The target is a group-specific protein from the Bacillus cereus group.

Target sequence: MIKSQKIEFEGYSNSMQRNYYSIRFYNEFDKTKFAMNFNLRLIDPCIQAEPDLNDPLVINVNFVNYSEKYVLSLIQQFAI

Starting nanobody binder, numbered sequentially along the chain: EVQLQASGGGLVQAGGSLRLSCAASGSTDDIIAWAWYRQSPGKERELVAKSLVPGTYYADSVKGRFTISNDAAKNTVDLQMNSLKPEDTAVYYCNAVVFERVGRIIEYIEVWGQGTQVTVSS

Here is the predicted structure of the unmutated complex.
Amino acid sequence: MIKSQKIEFEGYSNSMQRNYYSIRFYNEFDKTKFAMNFNLRLIDPCIQAEPDLNDPLVINVNFVNYSEKYVLSLIQQFAI
Amino acid sequence: EVQLQASGGGLVQAGGSLRLSCAASGSTDDIIAWAWYRQSPGKERELVAKSLVPGTYYADSVKGRFTISNDAAKNTVDLQMNSLKPEDTAVYYCNAVVFERVGRIIEYIEVWGQGTQVTVSS
Repeated sequence: MIKSQKIEFEGYSNSMQRNYYSIRFYNEFDKTKFAMNFNLRLIDPCIQAEPDLNDPLVINVNFVNYSEKYVLSLIQQFAI
Repeated sequence: EVQLQASGGGLVQAGGSLRLSCAASGSTDDIIAWAWYRQSPGKERELVAKSLVPGTYYADSVKGRFTISNDAAKNTVDLQMNSLKPEDTAVYYCNAVVFERVGRIIEYIEVWGQGTQVTVSS
């Protein structure tokens, strides 16, 4: 079984002008590992992983011009 | 909801080639990743090849000899195995990662096909 974090589709953010998923990790180590790997390996202005301003265990993945399926594939690839 | 069926195994001489195929049925639009694993008797399954986004992963023991590819029209993933060695003898399994949506929550699960035996004789 693939280890899962809690991933929710949050819909469209007016402030970001993008759709996004929130990912809540079980601990800060896994969160930091995801964010580092995602941002170092995937340099693309159309998709970004950003720490949540209020919850230290949450990463928000916002995107534009990508399908949800493609974004979910990227999240799965880096969240393991 | 997703079922996988692997095929294409068999007996082949060392240096030969085989092409494995894995067909998906059911909710195939939910498949986001494909992989091939193999298992020799008494050993744990090992990852042989995996689709990445972008690119592919191959185990060091098969690089340059094996190629993973998928056909979206047929909902299949194939493993082309060339220059086969007796060490490649194993049961080969295809694997898919499927997402499920429960309300707003997204979960990933692995789905496994039945194995197909590959035997490489010296």

Every structure and binding effect here is a computed prediction, not a measurement.

Should a binder mutant with leucine in place of Ile31, isoleucine in place of Leu52 and proline in place of Ile106 be avoided?

Result: Yes, predicted binding drops sharply, and no reliable pose emerges. In the starting design, Ile106 in CDR3 packs against target Ile7, Tyr21 and Leu72 and pairs its backbone with Ile7. Proline lacks an amide hydrogen, which could spoil that pairing, though the other swaps may contribute.

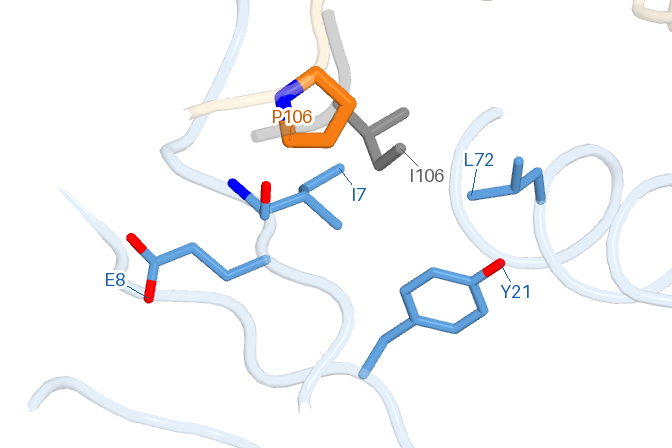
Proline (new, orange) in place of Ile106 (old, gray), laid onto the earlier pose beside target Ile7, Tyr21 and Leu72 (blue). In every panel, a dashed line is a polar contact in that particular model; the description keeps to bonds found in a majority of the models.

How do tyrosine in place of Ile32, serine in place of Arg101 and valine in place of Ile105 affect recognition of the target?

Result: Predicted recognition suffers badly, leaving the pose uncertain. Tyrosine may be too bulky where Ile32 of CDR1 meets target Lys69, Ser73 and Gln76, and serine cannot reproduce Arg101's salt bridge to target Glu68.

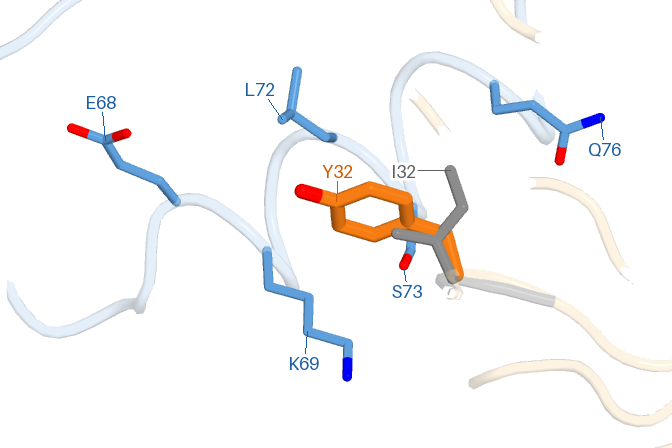
Tyrosine in place of Ile32, laid onto the earlier pose near target Lys69, Ser73 and Gln76.

Give me a call on alanine in place of both Asp29 and Arg101: keep, cut, or indifferent?

Result: Cut; modelled binding is far worse, with no trustworthy pose. Asp29's hydrogen bond to target Lys69 involves backbone and might tolerate a swap, whereas the bridge to target Glu68 needs a positive side chain. That casts suspicion on position 101 without isolating it.

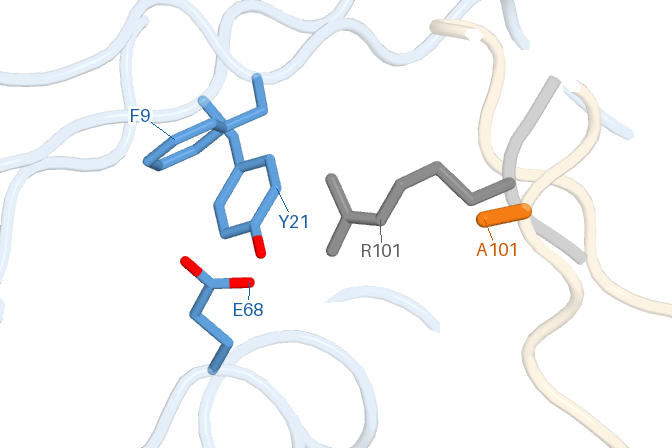
Alanine in place of Arg101, laid onto the earlier pose near target Phe9, Tyr21 and Glu68.

With leucine in place of Ala33, would the binder lose its grip?

Result: No, its predicted grip stays about the same. Both residues only graze target Gln76, so the extra bulk apparently adds little. The starting design remains the running best.

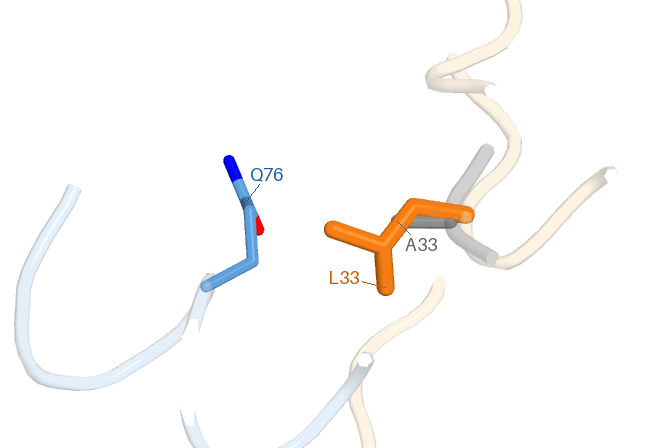
Leucine in place of Ala33, beside target Gln76.

Comment on whether asparagine in place of both Asp29 and Lys50, with lysine in place of Arg101, favours binding.

Result: The combination disfavours predicted binding, and its pose is doubtful. Lys50 hardly touches the target to begin with. Lysine at 101 retains the charge but may not match arginine's reach toward target Glu68, although any of these swaps could be responsible.

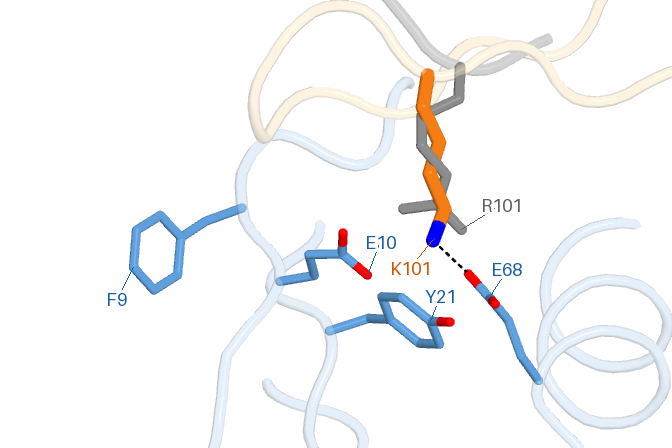
Lysine in place of Arg101, near target Phe9, Glu10, Tyr21 and Glu68.

Should threonine in place of both Ile105 and Glu107 be avoided?

Result: No, it boosts predicted binding, and this mutant becomes the running best. Ile105 rests against target Lys6 and Glu8, while Thr105 hydrogen-bonds to Glu8. A hydroxyl plausibly suits this charged strand surface. Position 107 makes no lasting contact either way, but an indirect contribution is possible.

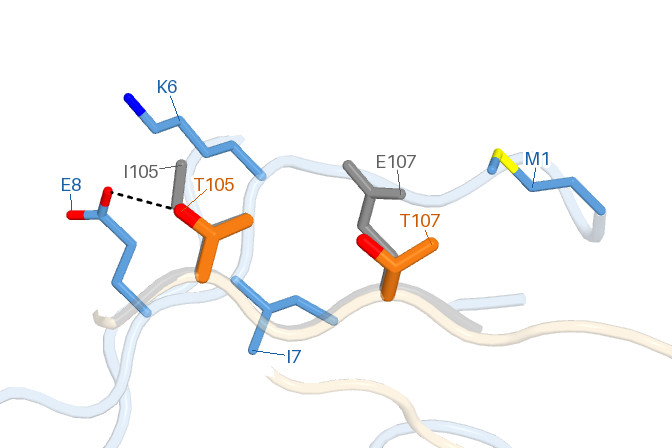
Threonine in place of Ile105 and Glu107, near target Met1, Lys6, Ile7 and Glu8.

I wonder how leucine in place of Pro54 affects recognition.

Result: Predicted recognition improves, and the swap joins the running best. Pro54 in CDR2 has no steady partner. Leucine packs against target Arg41, Leu42, Leu74 and Phe78, with backbone hydrogen bonds to Arg41 and Gln77. Covering this largely hydrophobic patch seems to outweigh the loss of binder Ile32's backbone bond to target Ser73.

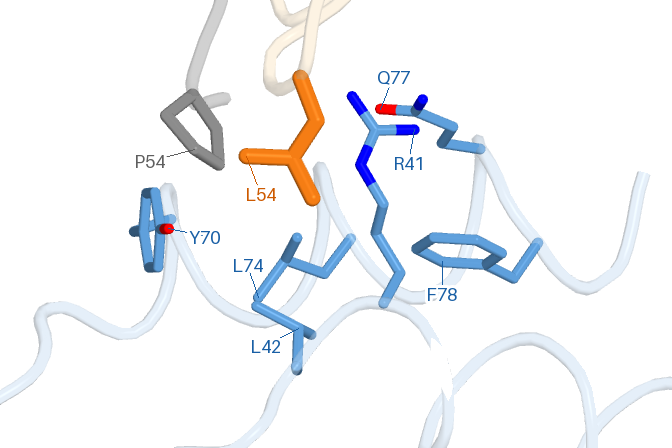
Leucine in place of Pro54, among target Arg41, Leu42, Leu74 and Phe78.

Keep, cut, or indifferent: arginine in place of Tyr108?

Result: Cut; predicted binding worsens. The CDR3 tyrosine packs against target Ile2, Ile7, Gln76 and Ile80 and hydrogen-bonds to the Leu72 backbone. Arginine offers only a hydrogen bond to Gln76, and binder Val97 and Glu110 slip off target Ile2. A flexible, charged chain probably suits this greasy site poorly.

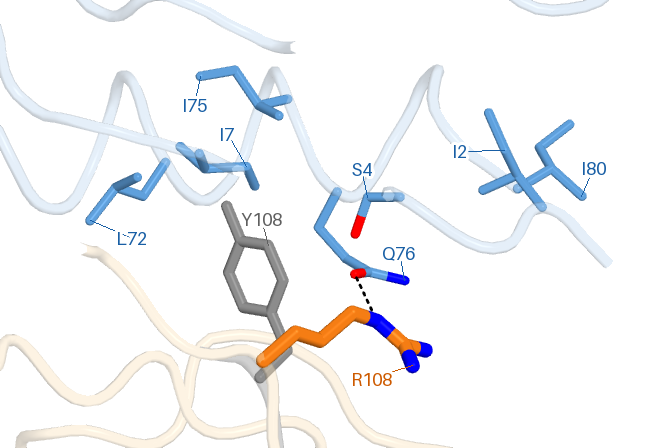
Arginine in place of Tyr108, near target Ile2, Ile7, Gln76 and Ile80.

Would a mutant with tryptophan in place of Leu54 and tyrosine in place of both Ile106 and Ile109 lose its grip?

Result: Yes, its predicted grip loosens greatly, and it cannot be placed with confidence. Ile109 merely brushes target Ile2, but Leu54 and Ile106 already sit against hydrophobic patches, where large rings may not fit.

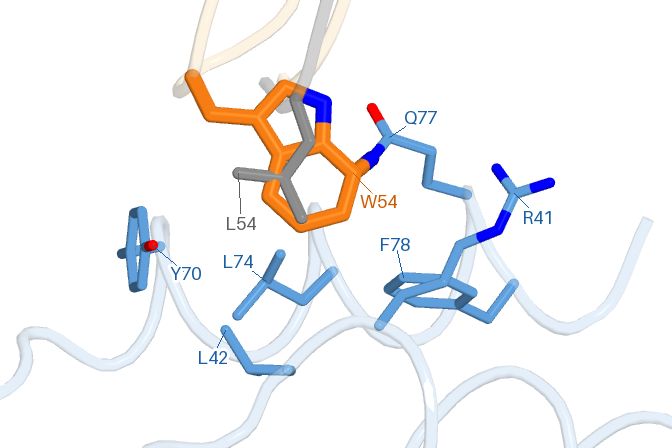
Tryptophan in place of Leu54, near target Arg41, Leu42, Leu74 and Phe78.

Do glycine in place of Ala33, valine in place of Leu54 and methionine in place of Arg101 favour or disfavour binding?

Result: They strongly disfavour predicted binding, and no dependable pose is found. Valine may fall short of target Leu42 and Phe78, methionine has no charge for target Glu68, and glycine could loosen CDR1. These effects cannot be separated.

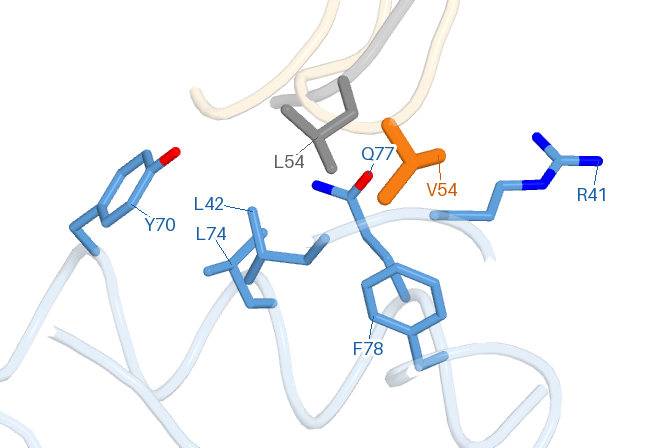
Valine in place of Leu54, near target Leu42, Leu74 and Phe78.

Should methionine in place of Phe99, glutamine in place of Tyr108 and aspartate in place of Ile109 be avoided?

Result: Yes, computed binding falls steeply. Met99 keeps target Leu72 but loses Lys69, Asp109 has no stable contact, and Gln108 only skims target Lys3 and Gln76. The missing ring at 108 is a likely cause, echoing the arginine mutant.

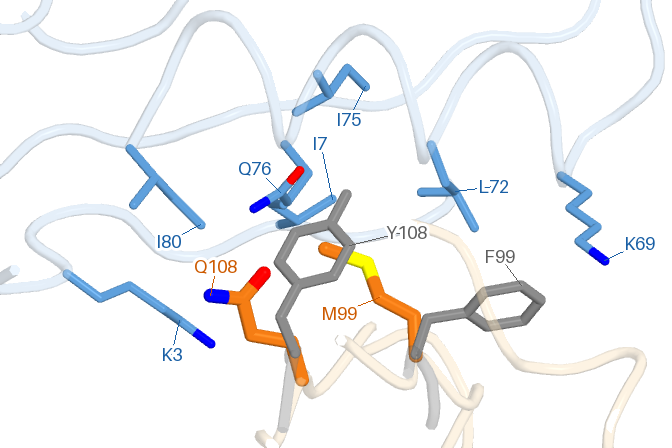
Glutamine in place of Tyr108 and methionine in place of Phe99, near target Lys69, Leu72 and Gln76.

What do valine in place of Ile32, alanine in place of Val53 and glutamate in place of Ile109 do to recognition?

Result: Predicted recognition improves, and all three enter the running best. Val32 gives up target Lys69 but keeps Ser73 and Gln76. Ala53 leaves target Tyr70 and gains a backbone hydrogen bond to Gln77, while Glu109 packs on target Met1. Smaller side chains may let the loops settle against the helix, though no swap can be credited individually.

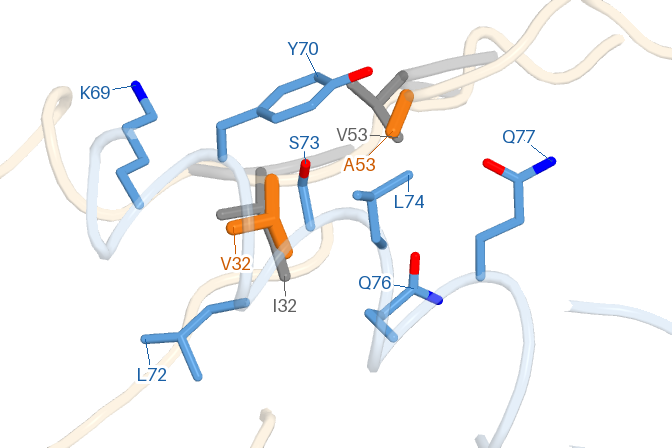
Alanine in place of Val53 and valine in place of Ile32, near target Ser73, Leu74, Gln76 and Gln77.

What is your call on isoleucine in place of Arg104 with leucine in place of Tyr108?

Result: Cut; predicted binding is much worse. Arg104 forms salt bridges with target Glu8 and Glu10 and pairs its backbone with Phe9, whereas isoleucine just packs on Phe9. Leu108 loses its packing on target Ile2, Ile7 and Ile80. A new bridge from binder Arg101 to target Glu10 apparently cannot compensate.

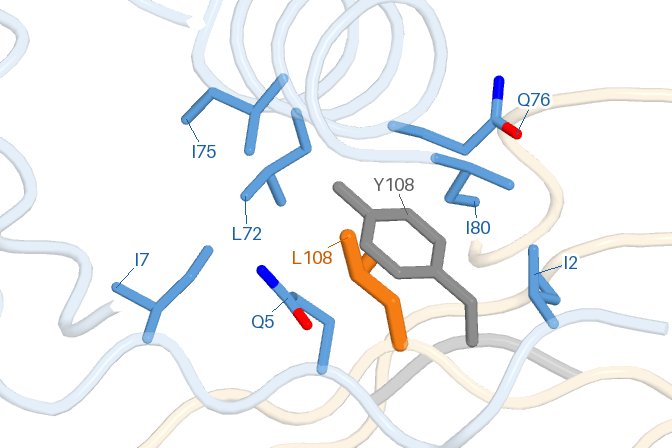
Leucine in place of Tyr108, near target Ile2, Gln5, Ile7, Gln76 and Ile80.

With serine in place of both Asp29 and Thr105, and alanine in place of Leu54, would the grip loosen?

Result: Yes, the modelled grip loosens considerably. Ser29 and Ala54 preserve their backbone hydrogen bonds, but Ala54 loses leucine's packing and Ser105 loses the bond to target Glu8. Backbone contacts alone seem insufficient at 54, though the blame may be shared.

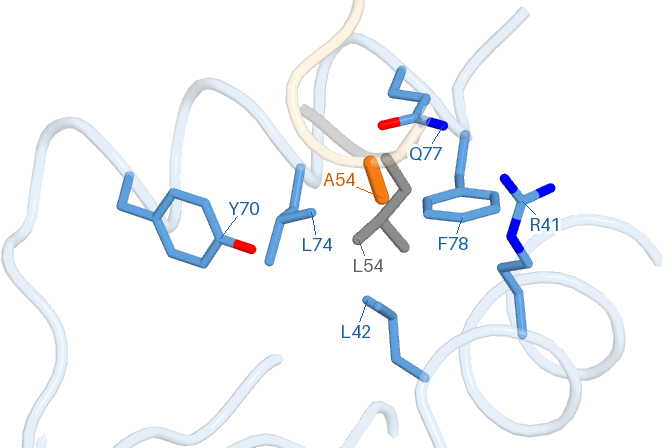
Alanine in place of Leu54, near target Arg41, Leu42, Leu74, Gln77 and Phe78.

Comment on whether phenylalanine in place of Tyr108 favours or disfavours binding.

Result: It is predicted to do neither, and the running best keeps tyrosine. Phenylalanine loses the hydrogen bond to target Leu72 but retains the packing on Ile2, Ile7, Gln76 and Ile80 and the backbone pairing with Ile2. The ring therefore appears to matter more than its hydroxyl.

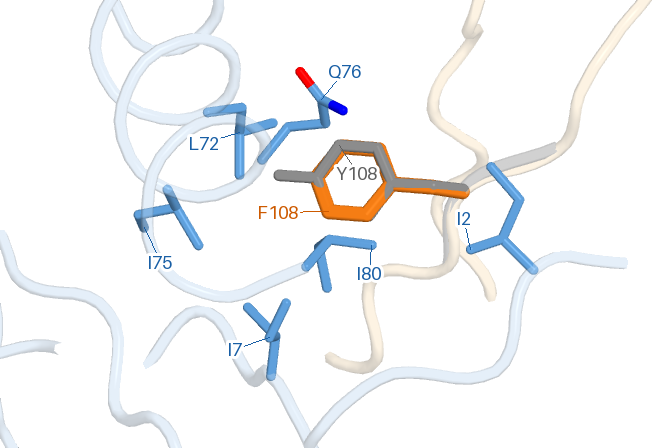
Phenylalanine in place of Tyr108, among target Ile2, Ile7, Gln76 and Ile80.

Should threonine in place of Ala53 with lysine in place of Leu54 be avoided?

Result: Yes, predicted binding drops. Thr53 adds a hydrogen bond to target Ser73 and Lys54 one to target Tyr70, but packing on Arg41 and Phe78 disappears. The polar bonds may not repay that loss, especially with a positive charge near Arg41.

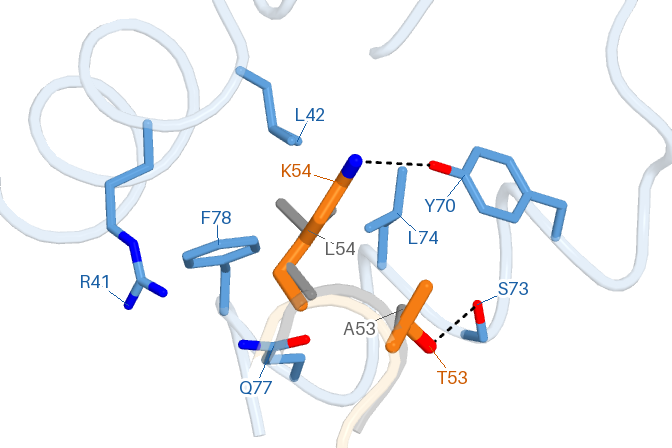
Lysine in place of Leu54 and threonine in place of Ala53, near target Arg41, Tyr70, Ser73 and Phe78.

Could you help me understand how leucine in place of both Ala33 and Glu110 affects recognition?

Result: Predicted recognition suffers, and the contacts do not explain why. Position 33 still grazes target Gln76, and 110 still packs on target Ile2. Leu33 alone is neutral in the starting design, which tentatively points to Leu110.

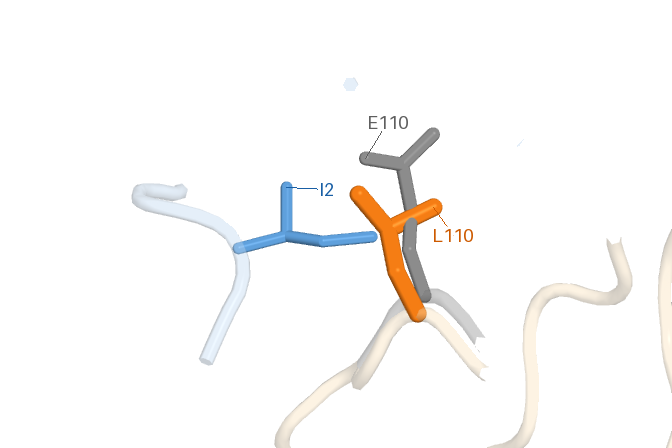
Leucine in place of Glu110, beside target Ile2.

Give me a call on proline in place of Leu54 with histidine in place of Phe99.

Result: Cut; predicted binding worsens markedly. His99 still meets target Leu72, but Pro54 retains only Leu74. The backbone bonds from binder positions 53 and 54 to target Gln77 vanish, as does Asp29's to target Lys69. This fits leucine's earlier advantage over proline, though histidine may add to the cost.

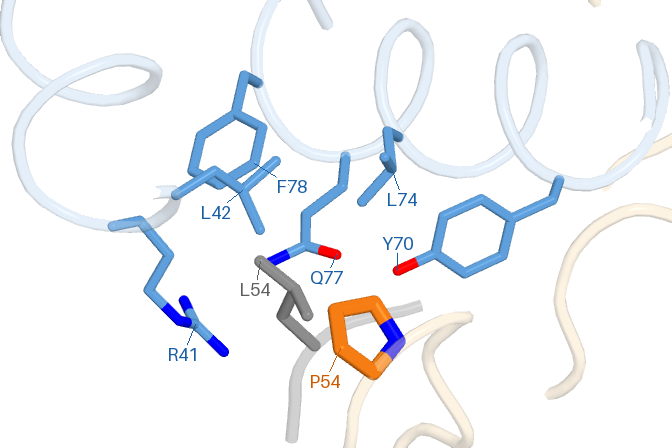
Proline in place of Leu54, near target Arg41, Leu74, Gln77 and Phe78.

If glutamine were put in place of Phe99 and phenylalanine in place of Arg104, would the mutant lose its grip?

Result: Yes, its predicted grip weakens drastically, with no convincing pose. Glutamine is probably a poorer partner for target Leu72, and phenylalanine cannot form salt bridges with target Glu8 and Glu10. Either change could be at fault.

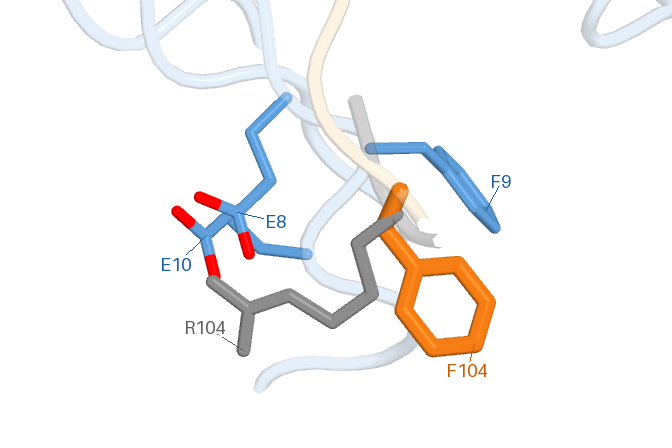
Phenylalanine in place of Arg104, near target Glu8, Phe9 and Glu10.

The overall best design carries Val32, Ala53, Leu54, Thr105, Thr107 and Glu109. It is predicted to bind far better than the start, with a confidently modelled interface.

Final binder sequence: EVQLQASGGGLVQAGGSLRLSCAASGSTDDIVAWAWYRQSPGKERELVAKSLALGTYYADSVKGRFTISNDAAKNTVDLQMNSLKPEDTAVYYCNAVVFERVGRTITYEEVWGQGTQVTVSS

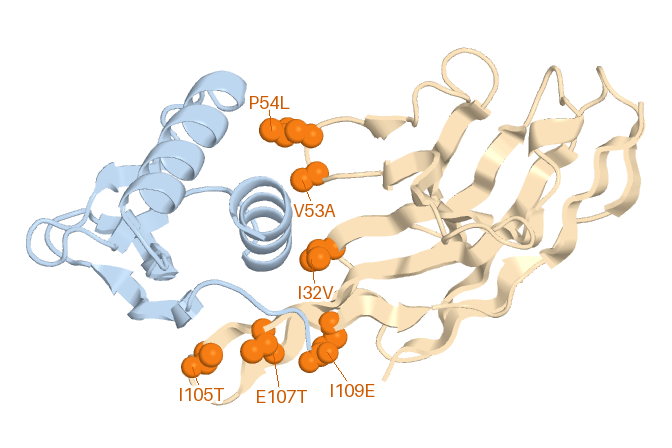
The final complex, with the target pale blue, the binder pale orange and side chains that differ from the start as orange spheres.

For this target, the predictions most clearly favour leucine at binder position 54, against target Arg41, Leu42, Leu74 and Phe78, and tyrosine or phenylalanine at 108, against target Ile2, Ile7, Gln76 and Ile80.

With less certainty, because these swaps come in groups, they favour a CDR3 that pairs with the target's strand and complements its side chains. Binder Arg101 meets target Glu68, Arg104 meets Glu8 and Glu10, and Thr105 bonds to Glu8, while hydrophobic Phe99 and Ile106 cover target Leu72. Compact side chains at binder positions 32 and 53 seem to suit the helix around target Ser73.

The predictions argue against losing the ring at 108, and against mutants that remove either arginine, put proline or tyrosine at 106, or make position 54 smaller, much larger or charged.